# Fitting a minibinder to a bacterial pseudouridine synthase

The chemical problem at this site was charge. The target, a bacterial pseudouridine synthase, presented loops crowded with arginine and lysine, alongside an acidic E197 and small nonpolar footholds such as L107 and A202. Such charged side chains are flexible, well solvated and costly to bury without a partner.

Target sequence: MEKIRLQKYFTDCKIMSRRAAESEIAAGKVTVNGAVASVGDKVDPAADVVIWNGKTLKYPAGEHVYIMLHKPRGYLTSMSDDRGRKCVSELVRGVGSRVYPIGRLDLNSEGLLLMTDDGELANLLTHPRHAVGKVYNVSVRGEITEEKLALLRAPMVIDGYETQGAEVSVIETHEGGGKLRITLYEGRNREIRKMCEQANLAVSRLCRVQIGEIKLDNLALGKWRVLDRAQIAYLNRLKTK

The starting binder was a helical protein of 69 residues: YNYKAYGISPEIVEKMKNREKRIELFDEYRKKYGEKVKDFFEAFTLEDVELLDDEDIIDVLKSLIVEIQ

Predicted structure:
Amino acid sequence: MEKIRLQKYFTDCKIMSRRAAESEIAAGKVTVNGAVASVGDKVDPAADVVIWNGKTLKYPAGEHVYIMLHKPRGYLTSMSDDRGRKCVSELVRGVGSRVYPIGRLDLNSEGLLLMTDDGELANLLTHPRHAVGKVYNVSVRGEITEEKLALLRAPMVIDGYETQGAEVSVIETHEGGGKLRITLYEGRNREIRKMCEQANLAVSRLCRVQIGEIKLDNLALGKWRVLDRAQIAYLNRLKTK
Amino acid sequence: YNYKAYGISPEIVEKMKNREKRIELFDEYRKKYGEKVKDFFEAFTLEDVELLDDEDIIDVLKSLIVEIQ
């Protein structure tokens, strides 16, 4: 591998900030191949042995792949299906790595689906204690009234459990319906659809447009793109919480 | 399921359990409503509809009914 600055080695290992790494190096706490290192030293991440605070560090052997997909309706959130139904794996073959979904979207739902080969992140984000806000644009038929909005915002009993409540705002209204923005911090099966049905609103389209700080923006239906550096940094911060 | 919000009869729900009858119904809607349901059938071909499980087919039917209206 190409040599990198020693402080970058520490930040790439996710151990400490650049300033903290410089401080530890200046204090003589870091050795490279058995020799006390100096600030400004460069290392070969594949060949050199870096020891800090008595621990041999291991440089990440490669970078994970993180993408977003604008999932179309009609695709299962799965890598394969023994019945031959369409799966999101078909839409991401061009990525060049075997990415798999973080969480899921219903078959009849569209929008933002994160995918990665980072198993630690995928497991973390699907665990209830690490739930992030998920934002949906929900097109509905039926009269949108303040009474119905209040029902949607409050905890509801659905299939024998009580929901956590939701943030709900009106994007637009028109004759016979409108569009709502709904934020949830849980992801039970068909939850938004069941909530709307209980409020006597018929869902015509459901699109997830945001997961935590990551927005779908203008990504075209059925397309994917690699997450940018800021989005990856956000996801990596969730790993340390 | 709250079938009332979508105007779906119990008879139609029963037809969805039979793959041949569901295909016949969806094909009938495709022919009857044409351009109005074009986007739906781009997302769900008749072959796709055949393969759906009982819960998913009801969700998909609900979407089609809303697009007809």

All structures and binding effects here were predicted by computation, not measured. Each design carried replacements in the binder and was compared with the template, the best design up to that point.

## A43F, F44W, D59S and K62E

With A43F, F44W, D59S and K62E installed, the binder was predicted to be far inferior. No reliable pose emerged, leaving only the old contacts to reason from. Binder A43 and F44 had rested against the target's R73, where larger rings may not have fitted. On helix 6, D59 and K62 had formed salt bridges with the target's R190 and E197; serine removed one charge and glutamate reversed the other.

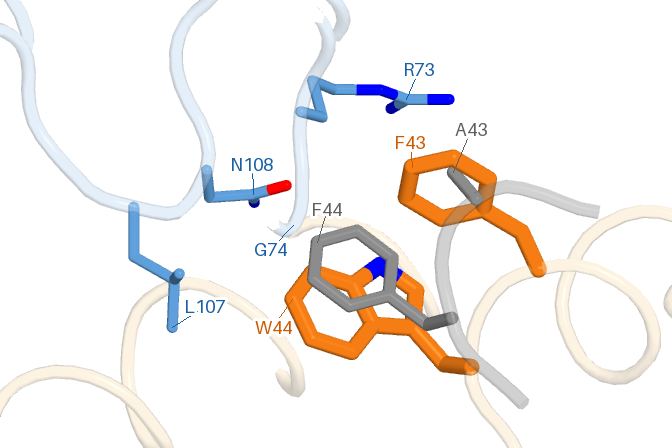
F44W and A43F near target R73, G74, L107 and N108, with old side chains gray, new ones orange and target residues blue. The close-ups each come from a single predicted structure, whose polar contacts are dashed; the text counts only contacts that most of the models share.

## A5N, R19P, D53E and V60R

The predicted binding verdict on A5N, R19P, D53E and V60R was much worsened, and the complex could not be modelled with confidence. These positions had been peripheral, so lost contacts explained little. Proline may have disturbed binder helix 3, or arginine at 60, beside the target's N108, may have brought bulk and positive charge too near a basic surface.

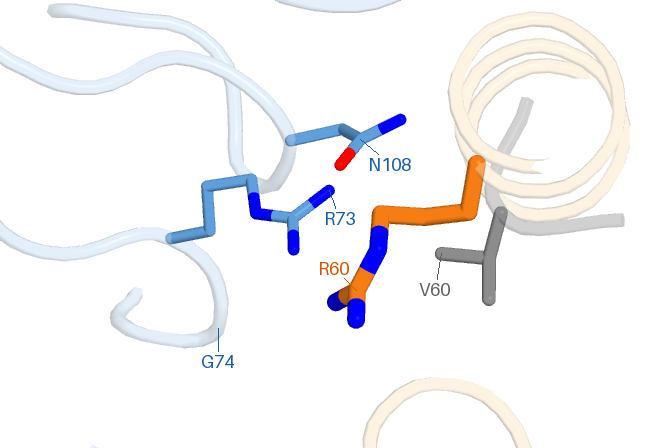
V60R laid onto the earlier pose, with target R73, G74 and N108.

## A5V, I8L, L52F and V66T

Relative to the template, A5V, I8L, L52F and V66T strengthened the predicted interaction. On binder helix 1, alanine had only grazed the target's N200 and A202, whereas valine packed against both and against E197 and L201, plausibly filling a shallow recess. Binder T66 kept valine's packing on the target's R141 and S204 and added a hydrogen bond from its own backbone to R141. Binder F52 lay on the target's L107 as leucine had, and L8 made no lasting contact. All four were carried forward in the new template.

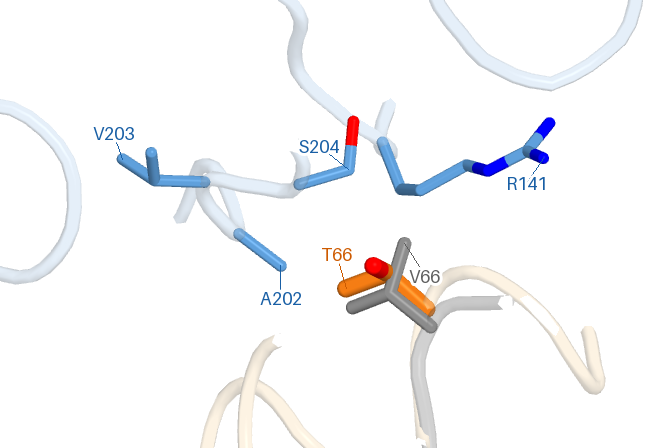
V66T with target R141, A202, V203 and S204.

## D48S and S63Q

Against the target, the D48S and S63Q form was predicted to perform worse than the template. Serine on binder helix 5 gave up D48's salt bridge to the target's K86. Glutamine at 63 kept a hydrogen bond to the backbone of the target's S204 but lost the one to R73. Either loss could have mattered, although binder A43 and F44 regained some earlier contacts.

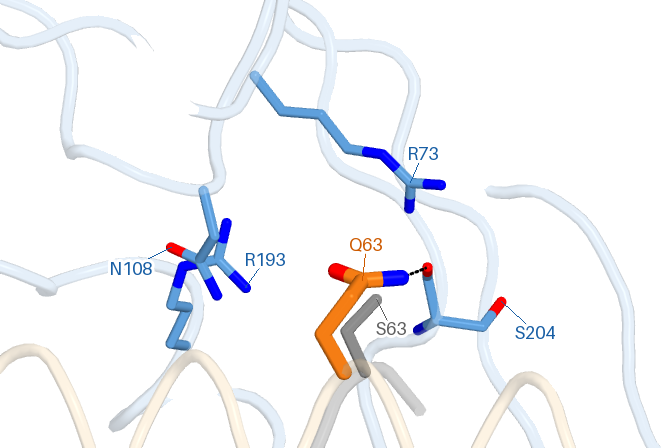
S63Q with target R73, N108, R193 and S204.

## F40R, L51A, F52L and D56S

With F40R, L51A, F52L and D56S in place, the modelled binder proved much poorer and had no dependable pose. Binder L51 had packed on the target's R85, and D56 had touched L107 while pairing with R190; the smaller replacements probably gave up much of this. F40R also put a positive charge near the target's R73. Leucine at 52 had served in the starting binder, making it a less likely culprit.

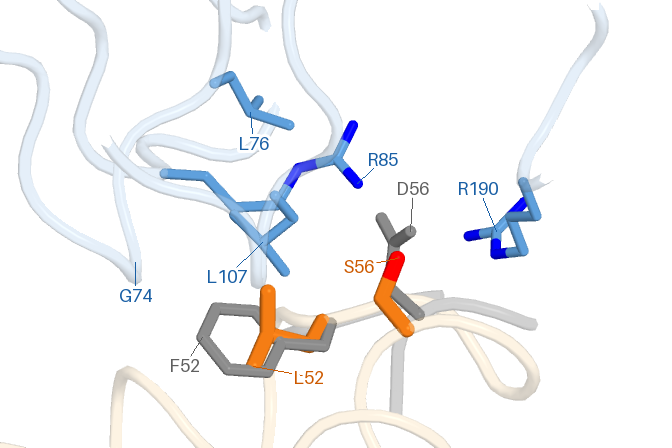
D56S and F52L laid onto the earlier pose, with target G74, L76, R85, L107 and R190.

## V5A and T66V

For V5A and T66V, the computed verdict was that binding worsened. Both restored starting residues while L8 and F52 stayed. Binder A5 no longer reached the target's E197 and L201, V66 lacked the backbone hydrogen bond to R141, and binder Y6 lost a hydrogen bond to E197. This suggested that V5, T66 or both had contributed to the earlier gain.

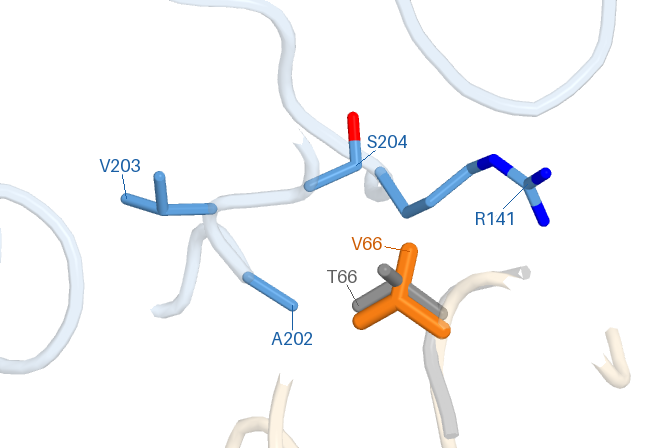
T66V with target R141, A202, V203 and S204.

## Y6V, R19W, F44Q and D48R

Compared with the template, Y6V, R19W, F44Q and D48R made the predicted interaction far weaker. Binder Y6 had hydrogen-bonded to the target's E197 and the V203 backbone; valine, lacking a hydroxyl, merely packed on N200, L201 and A202. Binder Q44 only brushed the target's G74, where phenylalanine had covered it and R73, and R48 could not pair with the like-charged K86. Removing binder R19's charge from beside the target's R83 evidently did not compensate.

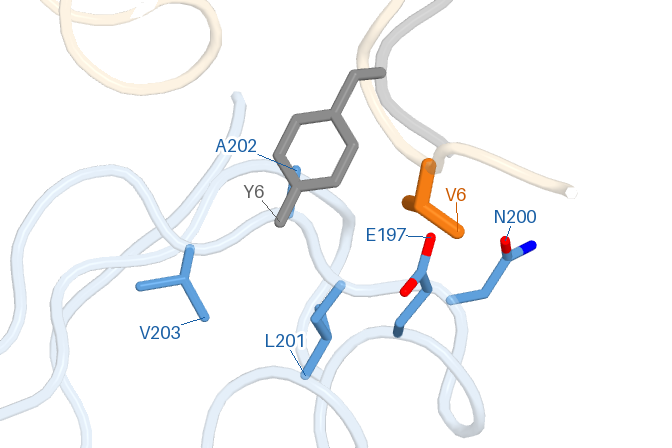
Y6V with target E197, N200, L201, A202 and V203.

## Y6R, L51M, E55I and D56N

The Y6R, L51M, E55I and D56N form was predicted to fare far worse than the template. Its placement on the target was uncertain. Binder E55 and D56 had both formed salt bridges with the target's R190, which neither isoleucine nor asparagine could reproduce. The tyrosine ring beside the target's A202 was also gone, and the leucine against R85 had become a more flexible methionine.

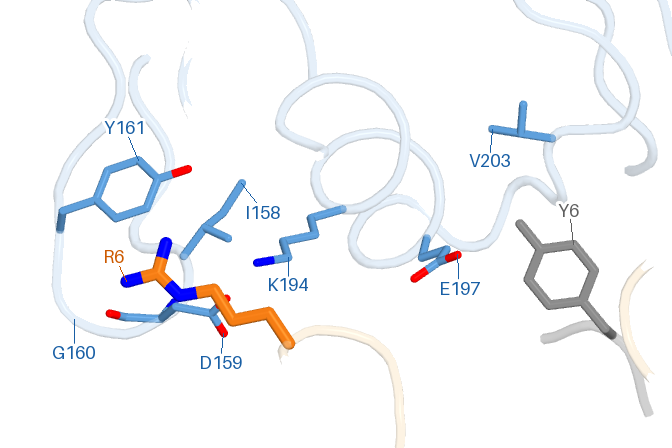
Y6R laid onto the earlier pose, with target I158, D159, G160, Y161, K194, E197 and V203.

## F44E and D48E

With F44E and D48E installed, the binder was expected to be far inferior. The pose shifted, and neither glutamate held a steady contact. The binder lost F44's packing on the target's R73 and G74, D48's salt bridge to K86 and, farther away, Y6's hydrogen bond to the V203 backbone. Negative charge alone seemed insufficient here; shape and reach probably mattered too.

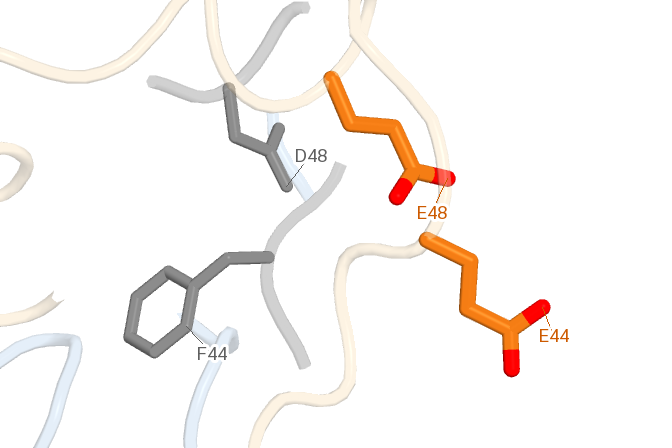
F44E and D48E with the old binder laid onto the new pose, and no target residue near enough to draw.

## V5M and D59L

The modelled verdict for V5M and D59L was poorer binding. Binder M5 touched the same target residues as valine had. Binder L59 still packed on the target's R190 but lost aspartate's salt bridge to it and the backbone hydrogen bond to N108. That made D59L the likelier cause, even though it removed a like-charge approach to the target's D106.

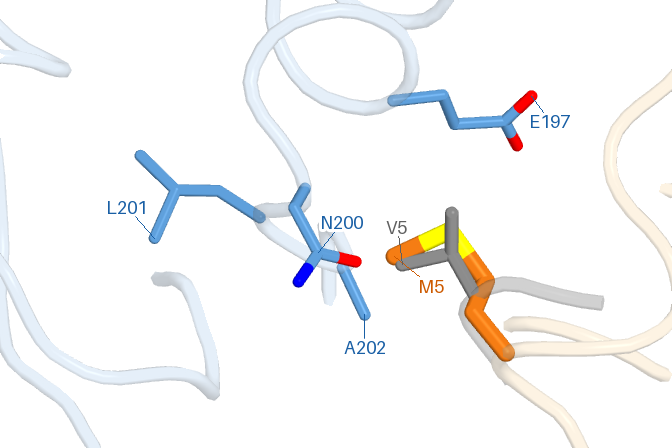
V5M with target E197, N200, L201 and A202.

## R19Q, F44Q, K62R and E67D

Relative to the template, R19Q, F44Q, K62R and E67D greatly weakened the predicted interaction. Binder R62 and D67 preserved the salt bridges to the target's E197 and R73, although R62 came close to the like-charged R190. Binder Q44 packed on the target's G74 but not R73, Q19 made no stable contact, and V5 lost most of its packing. Suspicion again fell on removing the ring at 44, without that change being isolated.

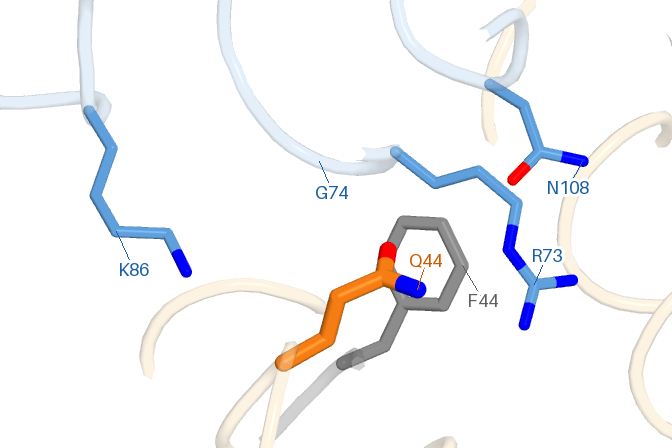
F44Q with target R73, G74, K86 and N108.

## V13I and E35K

Against the target, the V13I and E35K form was predicted to outperform the template. Neither position, on binder helices 2 and 3, held a target contact before or after. Elsewhere, binder S63 switched a hydrogen bond from the target's R73 to N108, and T66 lost its backbone bond to R141. The contacts did not explain the gain, though an effect on the binder's own fold was possible. Both replacements entered the template.

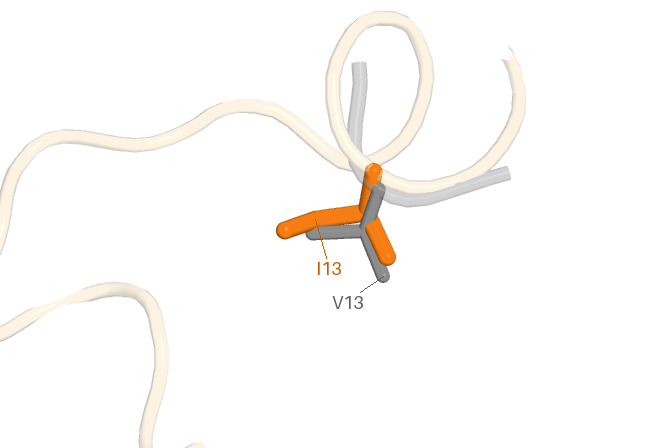
V13I, with no target residue near enough to draw.

## Y6L and V60L

Carrying Y6L and V60L, the binder was predicted to be inferior. Leucine at 6 retained none of tyrosine's contacts, and binder V5 lost most of its packing as Y1 moved against the target's E197, N200 and L201. Binder L60 only skimmed the target's N108, where valine had packed. Hydrophobicity alone apparently could not keep helix 1 seated as before.

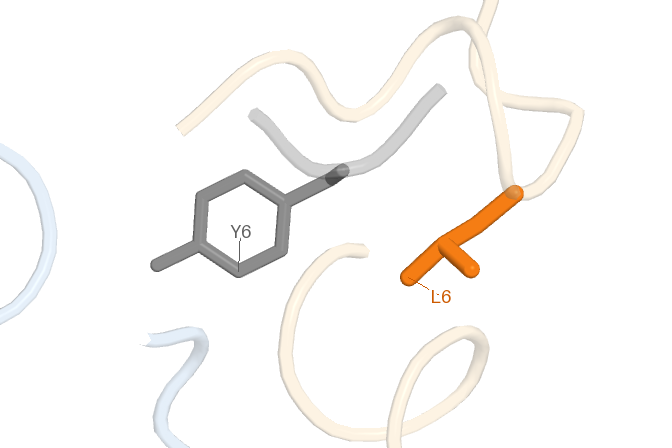
Y6L with the old binder laid onto the new pose, and no target residue near enough to draw.

## L51V, F52D, E55Q and V60Y

With L51V, F52D, E55Q and V60Y, predicted binding worsened sharply, and no trustworthy pose was found. F52D put a carboxylate where a ring had met the target's nonpolar L107, while E55Q neutralized a partner of R190. The shorter binder V51 may have missed the target's R85, and Y60 may have crowded N108.

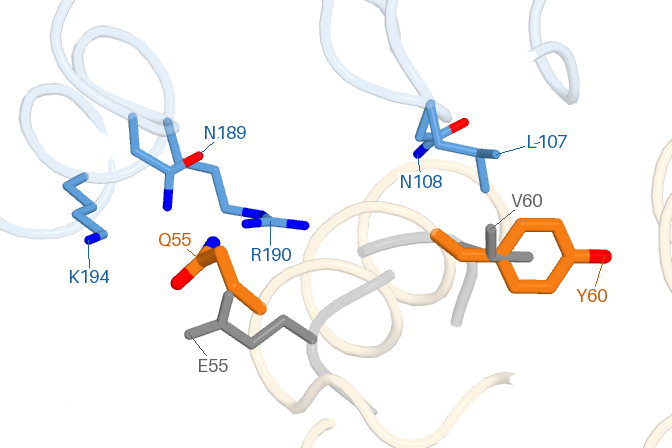
E55Q and V60Y laid onto the earlier pose, with target L107, N108, N189, R190 and K194.

## V5N, Y6W, L51W and E67Q

Set against the template, V5N, Y6W, L51W and E67Q weakened the predicted interaction. Binder N5 and W6 both lost hold of the target, and Y1 took up contacts nearby. Binder Q67 traded the salt bridge with the target's R73 for a hydrogen bond to the S204 backbone. Binder W51 kept the packing on the target's R85 and added packing and a backbone hydrogen bond with R83, but any benefit was apparently outweighed.

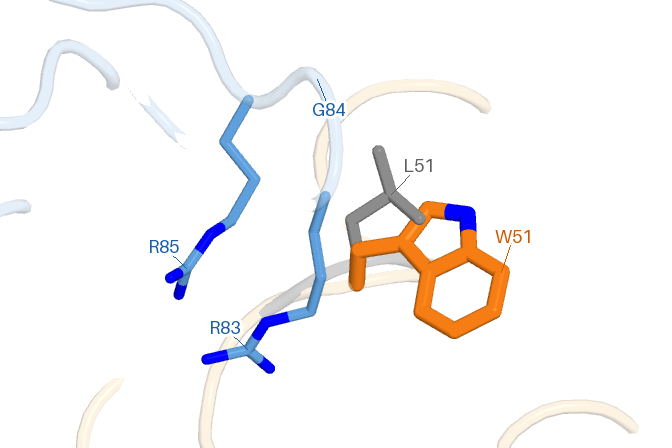
L51W with target R83, G84 and R85.

## The resulting binder

The best design combined A5V, I8L, V13I, E35K, L52F and V66T. It was predicted to bind far better than the starting binder, with a confidently modelled interface.

Its sequence: YNYKVYGLSPEIIEKMKNREKRIELFDEYRKKYGKKVKDFFEAFTLEDVELFDDEDIIDVLKSLITEIQ

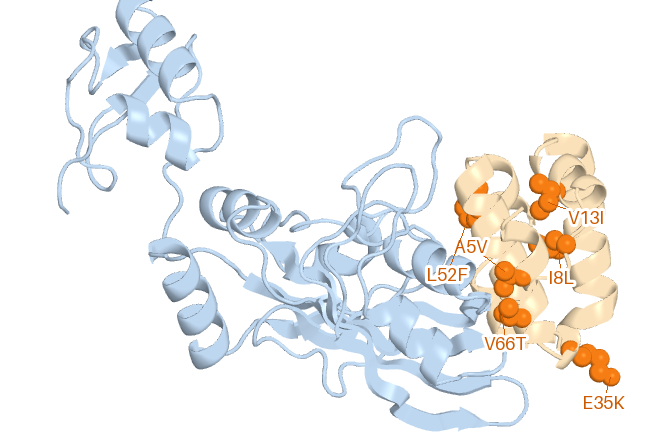
The whole complex, target pale blue and binder pale orange, with side chains that differ from the start as orange spheres.

## What this target wanted from a binder

The predictions favored acidic binder residues placed to meet the basic loops: D48 at the target's K86, D53 at R83 and R85, E67 at R73, and E55, D56 and D59 around R190. Binder K62 supplied the opposite charge for the target's E197.

They also favored fitted packing. On helix 1, that meant a compact valine at 5 and a tyrosine at 6, whose ring and hydroxyl suited the target's stretch from E197 to V203. Elsewhere it meant phenylalanine at 44 over the target's R73 and G74, nonpolar side chains at 51 and 52 against R85 and L107, and small residues at 60, 63 and 66 along N108 and S204.

Because replacements always came in groups, individual preferences remained inferences. The predictions nonetheless argued against replacing binder Y6 or F44, altering D48, enlarging V60, or stripping away the carboxylates around the target's R190.